The target was a peptidase M15C domain-containing protein from Actinomycetota, and the sequence used may represent a single domain of it.

Target sequence: MTTLMLAIFAAVSLQAPPFSHSVSRVTAAQLPYSWHRGCPVSPARLRRVRLTYWGFDGRAHTGALVANEDTVSDLVDVFSRLYAVRFPIRRLRPIDAYGGEDERSLEADNTAAFNCRYVIGPGPRRWSAHAYGSAIDVNPVENPYLESGRVHPRAGRAYLDRGRVRPGMAVRGGLLVRTFAAVGWQWGGRWTGSPDYQHFSATGG

Starting design, a 77-residue minibinder: MSAAGYYALLRFLGGLYQATTSILEAVEENDSLSEEEKEALYKELRKIRAPITDEIDEVFDKLEKEKRRERRRRGGE

The site combined helices and loops of the target. The helices supplied nonpolar residues, including Ala84, Val85 and Leu175, together with Arg81 and Arg178, while the loops supplied Arg86 and the stretch from Gly163 to Pro167. The binder lay against this arginine-rich surface with two helices.

All structures and outcomes were computed rather than measured, and each verdict on binding traced back to a prediction of interface quality. At every step a script mutated the incumbent, the best design so far, and mutations were carried forward only if the variant outperformed it. Mutated positions always belong to the binder, and the residues they contact belong to the target.

## Step 1: position 18

Serine in place of Gln18, on the first helix, left performance in silico essentially unchanged. Glutamine had rested against the target's Arg86, whereas serine found no stable partner, which suggested that the original contact was worth little.

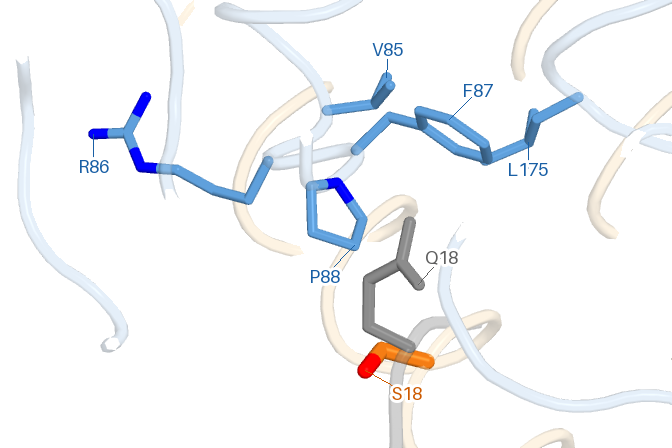
Serine (orange) in place of Gln18 (gray), with target residues in blue, including Val85 and Arg86. Each close-up shows one of several predicted models, with close polar atoms joined by dashes; the text counts only contacts that most of the models share.

## Step 2: position 18

With asparagine in place of Gln18, the variant far outperformed the incumbent in silico and replaced it. Packing against Arg86 gave way to hydrogen bonds with the target backbone at Val85 and Arg86, and the binder's Tyr7 came to rest on Ala84. Being one methylene shorter than glutamine, asparagine probably held its amide at a suitable distance from that backbone.

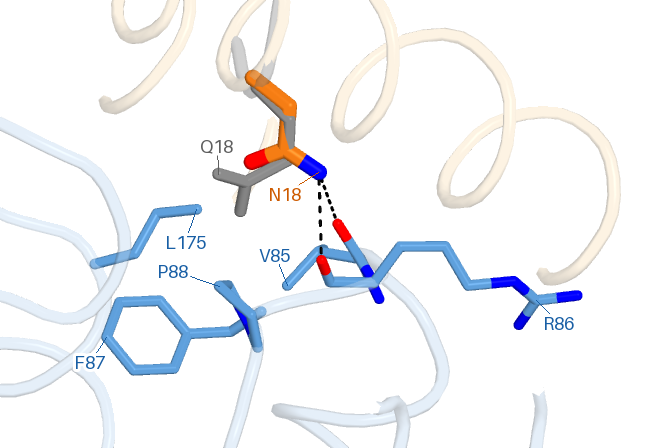
Asparagine in place of Gln18, beside the target's Val85 and Arg86.

## Step 3: position 10

Tryptophan in place of Leu10 had a large negative predicted effect. Leucine had packed from the first helix against the target's Ala84, but the variant could not be placed reliably on the target. The indole ring was probably too bulky for the space.

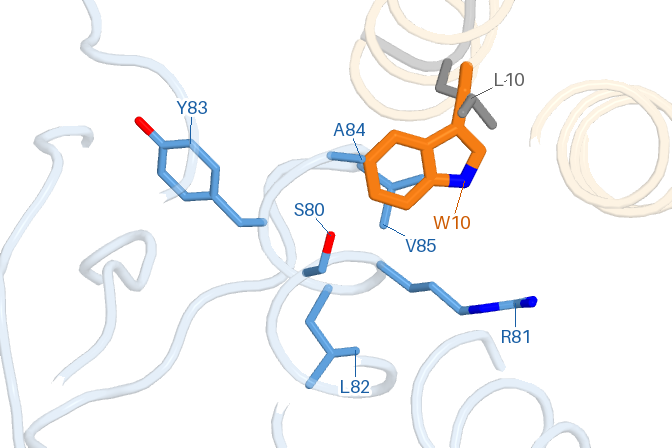
Tryptophan in place of Leu10, overlaid on the earlier pose with target residues Ser80 to Val85.

## Step 4: position 24

Phenylalanine in place of Leu24, on the first helix, was predicted to be neutral. The ring packed against Val165, which leucine had only grazed, but the binder's Glu35 and Tyr42 lost contacts with Arg164, as did Glu25 with Arg166. Gains and losses may have cancelled.

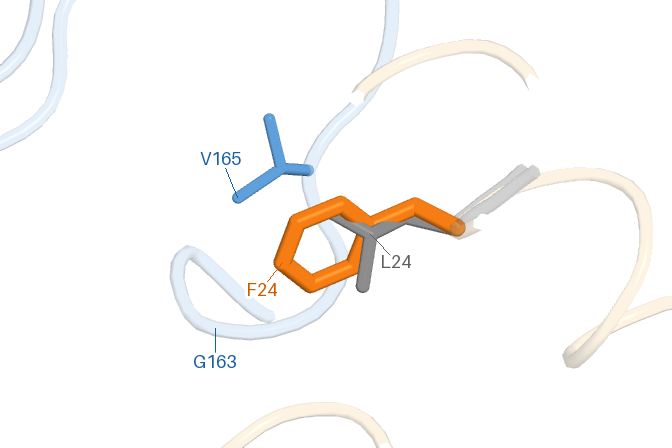
Phenylalanine in place of Leu24, near the target's Gly163 and Val165.

## Step 5: position 42

On the second helix, phenylalanine in place of Tyr42 roughly matched the incumbent in silico. Both rings lay against the target's Arg164, so the hydroxyl group appeared dispensable.

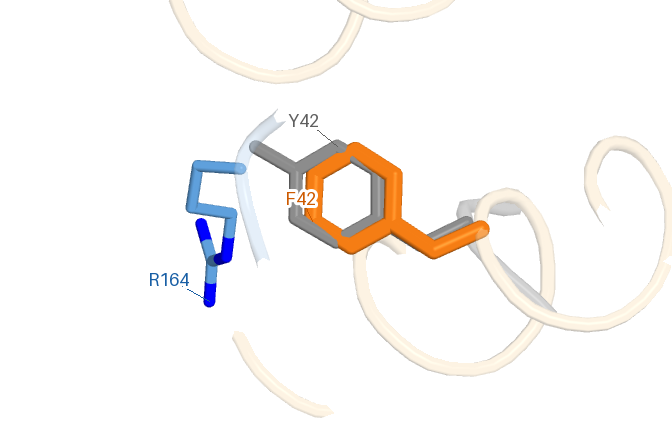
Phenylalanine in place of Tyr42, with the target's Arg164.

## Step 6: position 28

Isoleucine in place of Glu28 made no appreciable predicted difference. This first-helix position kept its packing against Arg164 but surrendered a salt bridge to it, implying that the charge pair was not essential.

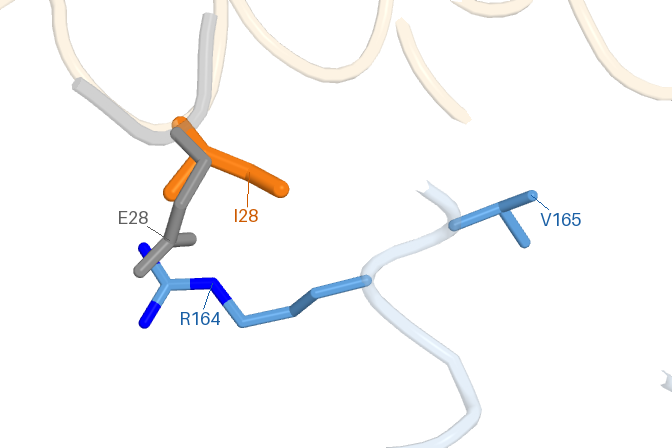
Isoleucine in place of Glu28, beside the target's Arg164 and Val165.

## Step 7: position 64

The variant with leucine in place of Glu64 underperformed severely in silico. Glutamate had sat on the second helix near the target's similarly charged Asp77, so removing its charge might have been expected to help. Instead, no dependable binding arrangement emerged, a result the contacts did not explain.

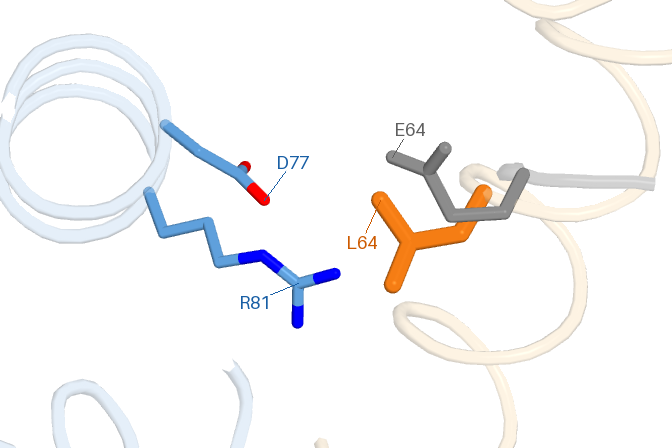
Leucine in place of Glu64, overlaid on the earlier pose with the target's Asp77 and Arg81.

## Step 8: position 11

Lysine in place of Arg11, on the first helix, had a negligible predicted effect. Like arginine, it leaned on the target's Arg86 and kept two positive charges close together. A new hydrogen bond between its backbone and that of Ala84 brought no evident benefit.

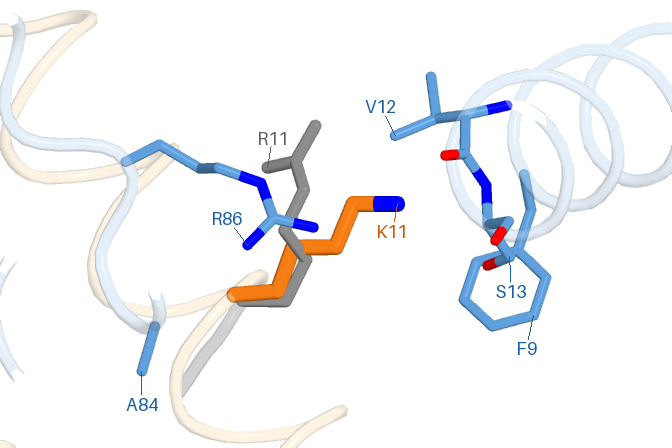
Lysine in place of Arg11, with target residues including Ala84 and Arg86.

## Step 9: position 11

Glutamate in place of Arg11 also performed on a par with the incumbent in silico. It turned the like-charge pairing with Arg86 into a salt bridge, touched Val12 and hydrogen-bonded to the backbone of Ser13. The cost of removing water from the carboxylate may have offset these apparently favorable contacts.

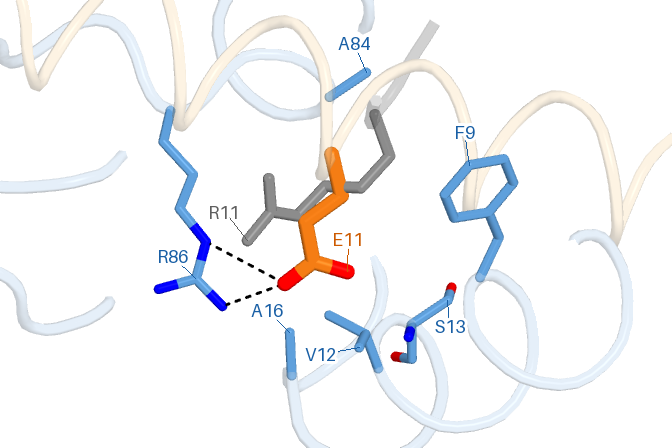
Glutamate in place of Arg11, near the target's Val12, Ser13 and Arg86.

## Step 10: position 57

The predicted effect of methionine in place of Asp57 was positive, and this variant became the incumbent. Aspartate had formed a salt bridge from the second helix to Arg178, whereas methionine packed against that residue. Arginine offers a long hydrocarbon stem as well as a charge, and a flexible nonpolar partner may have suited it here, particularly as the binder's Asp54 still supplied a salt bridge.

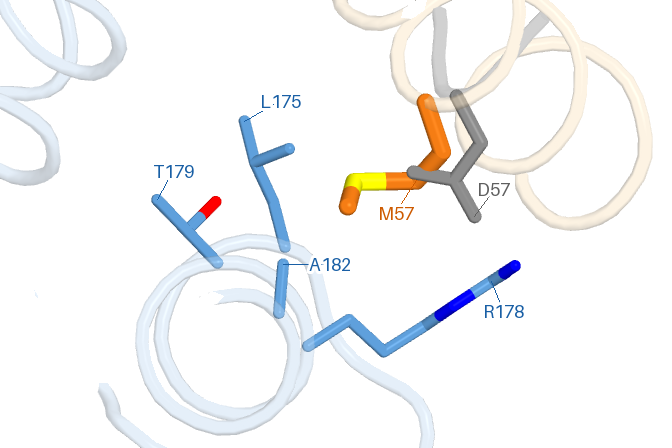
Methionine in place of Asp57, with the target's Leu175, Arg178, Thr179 and Ala182.

## Step 11: position 14

Leucine in place of Gly14 underperformed by a wide margin in silico. Glycine, on the first helix, had just brushed Val85, and with leucine the binder had no credible placement. The absence of a side chain probably allowed the helix to approach the target closely.

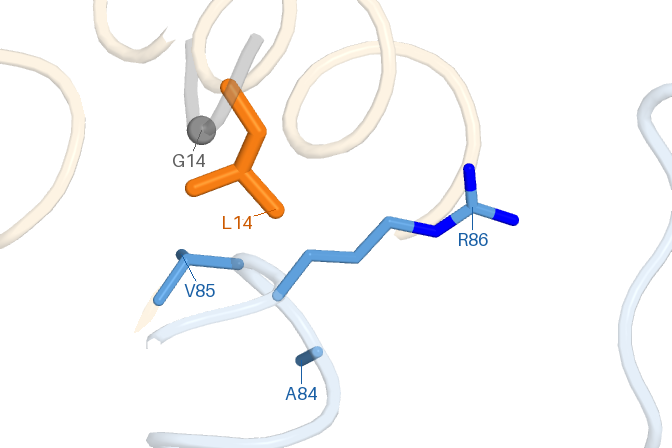
Leucine in place of Gly14, overlaid on the earlier pose with the target's Ala84, Val85 and Arg86.

## Step 12: positions 11, 42 and 57

Lysine in place of Arg11, glutamate in place of Tyr42 and histidine in place of Met57 together had a strongly negative predicted effect. Lys11 stayed against Arg86, and His57 touched Thr179 in addition to Arg178, but Glu42 lost the packing and hydrogen bond that tyrosine had made with Arg164. Since Lys11 alone had earlier been neutral, suspicion fell on the other two mutations, although neither was isolated.

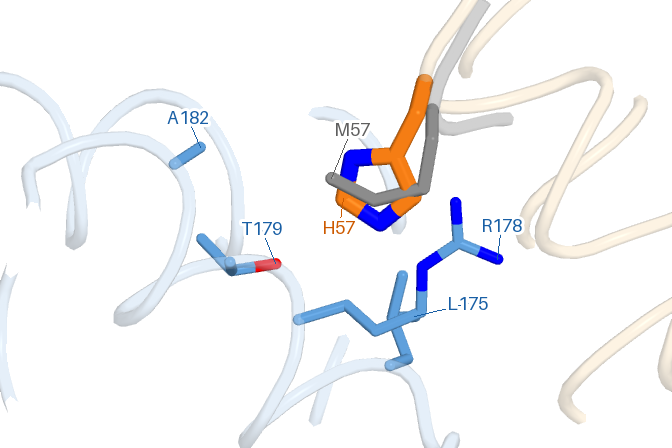
Histidine in place of Met57, beside the target's Arg178 and Thr179.

## Step 13: position 53

Performance in silico held steady with glutamate in place of Thr53. This second-helix position exchanged packing against Leu175 and Arg178 for a hydrogen bond to the Leu175 backbone, apparently an even trade.

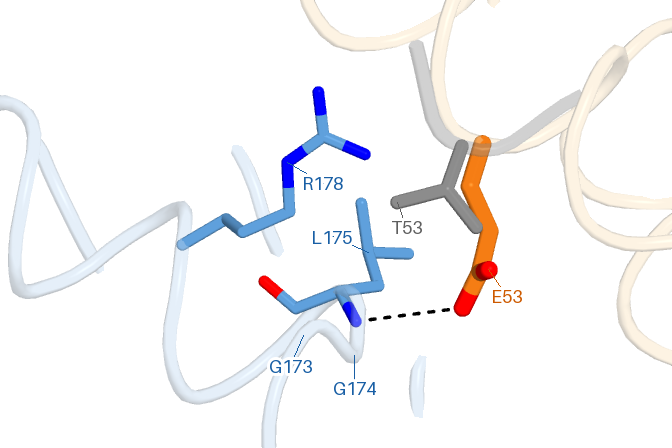
Glutamate in place of Thr53, with the target's Gly173, Gly174, Leu175 and Arg178.

## Step 14: position 60

Histidine in place of Phe60, on the second helix, underperformed the incumbent in silico. Phenylalanine had contacted both Arg81 and Val85, while histidine reached only Arg81. The smaller, more polar ring probably covered this helical patch less well.

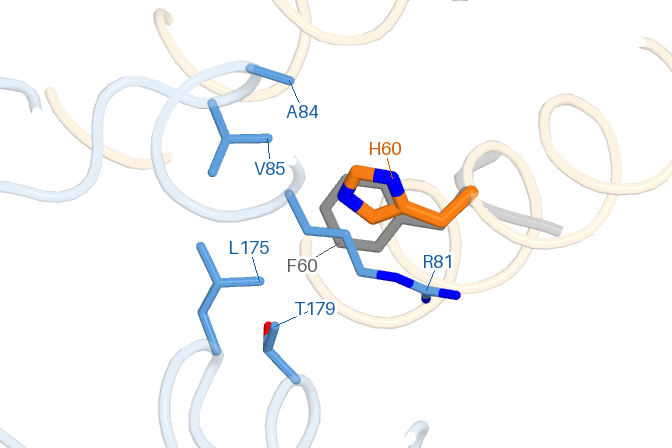
Histidine in place of Phe60, near the target's Arg81, Ala84 and Val85.

## Step 15: positions 10, 25 and 39

For valine in place of Leu10, aspartate in place of Glu25 and valine in place of Glu39, the combined predicted effect was large and negative. Val10 retained Ala84 but lost leucine's contact with Val85, and position 25 shifted its packing from Arg166 to Pro167. Position 39 had no lasting partner in either form, while the binder's Thr53 lost contact with Arg178. Shortening two first-helix side chains may have loosened the fit, but no single mutation could be blamed.

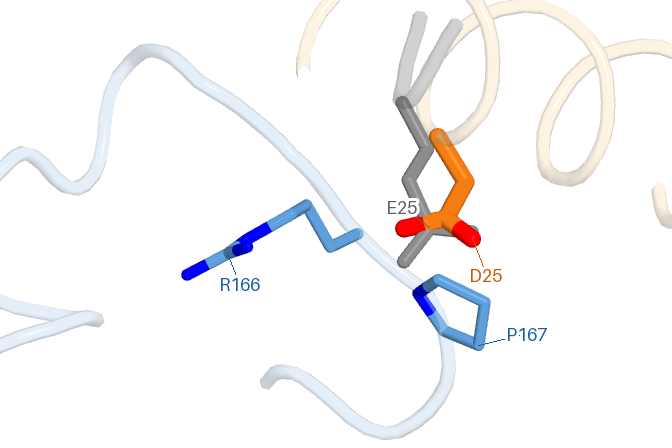
Aspartate in place of Glu25, with the target's Arg166 and Pro167.

## Step 16: positions 21, 24 and 60

A variant carrying alanine in place of Thr21, threonine in place of Leu24 and tryptophan in place of Phe60 outperformed the incumbent in silico and succeeded it. Ala21 preserved the packing against Arg166 and Pro167. Where leucine had scarcely reached Val165, Thr24 lay against Arg164 and Val165 and hydrogen-bonded to the latter's backbone. Trp60 kept the contact with Arg81 and exchanged Val85 for Ala84. Either the new hydrogen bond or the broader ring could have helped, but the contributions were not separated.

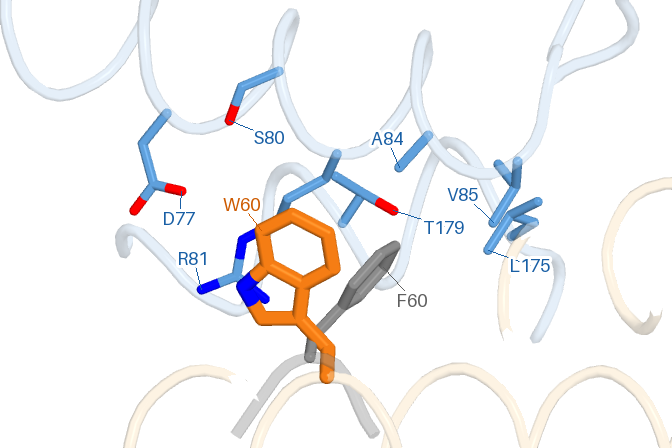
Tryptophan in place of Phe60, with target residues including Arg81, Ala84 and Val85.

## Step 17: positions 11, 17 and 18

Tyrosine in place of Arg11, valine in place of Tyr17 and leucine in place of Asn18 gave a variant that greatly underperformed in silico. The binder adopted a different pose, with Tyr11 reaching beyond Arg86 to the target's Leu14, Gln15, Ala16 and Trp54. Val17 lost tyrosine's packing and backbone hydrogen bond at Leu175 and only skimmed Pro167. Leu18 lay against Trp54, Gly58, Arg86 and Pro88, without asparagine's hydrogen bonds. The loss of these polar anchors plausibly contributed, although the shifted pose obscured individual effects.

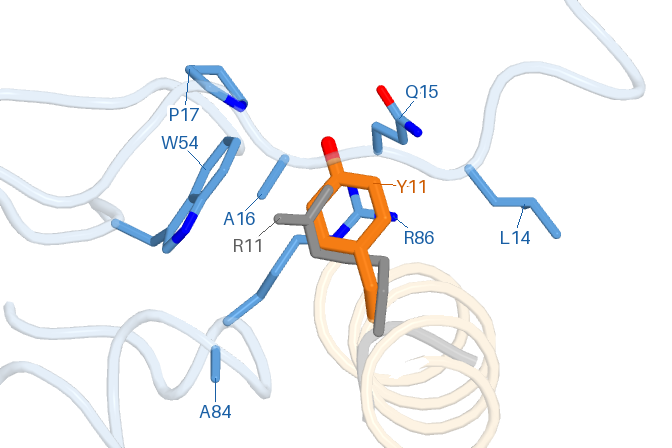
Tyrosine in place of Arg11, near the target's Leu14, Gln15, Ala16, Trp54 and Arg86.

## Step 18: position 8

Valine in place of Ala8 was neutral in silico. Neither residue made persistent contact with the target, consistent with a peripheral position on the first helix.

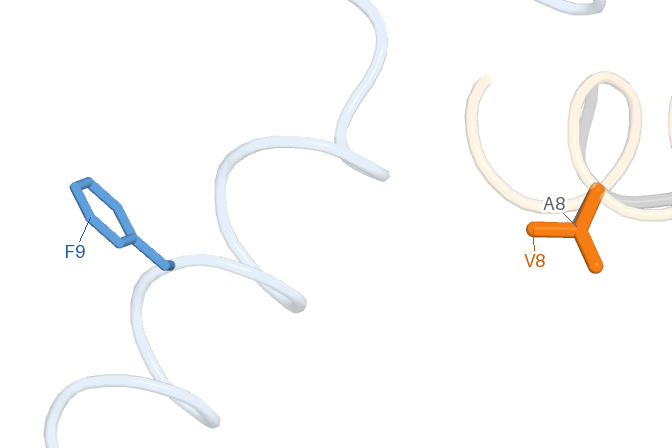
Valine in place of Ala8, with the target's Phe9.

## The resulting design

The best design overall came from step 16. It carried asparagine in place of Gln18, alanine in place of Thr21, threonine in place of Leu24, methionine in place of Asp57 and tryptophan in place of Phe60. It far outperformed the starting design in silico, and its interface was predicted with confidence.

Final sequence: MSAAGYYALLRFLGGLYNATASITEAVEENDSLSEEEKEALYKELRKIRAPITDEIMEVWDKLEKEKRRERRRRGGE

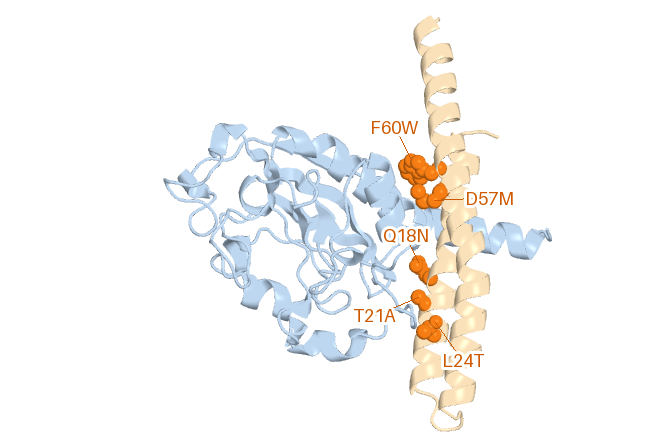
The final complex, with the target in pale blue, the binder in pale orange and side chains differing from the start as orange spheres.

On the binder's first helix, the predictions favored a close fit and hydrogen bonds to the target backbone. The clearest preference was for asparagine at position 18, bonded to Val85 and Arg86. Tyr17 and Thr24 made comparable bonds at Leu175 and Val165, although neither had its contribution isolated. Leucine suited position 10 and glycine position 14, where larger side chains were strongly disfavored.

On the second helix, the predictions favored packing against the target's arginines. This meant methionine at position 57 on Arg178, alongside the salt bridge from Asp54, and a large aromatic residue at position 60 on Arg81. Either tyrosine or phenylalanine served at position 42, against Arg164. Positions 8, 11, 28 and 53 tolerated the single mutations tried, and pairing charges with this basic surface did not by itself improve predicted binding. Besides crowding positions 10 and 14, the changes to avoid were histidine at position 60, leucine at position 64 and, more tentatively, combinations that stripped away the contacts of Tyr17, Asn18 or Tyr42 or shortened Leu10 and Glu25.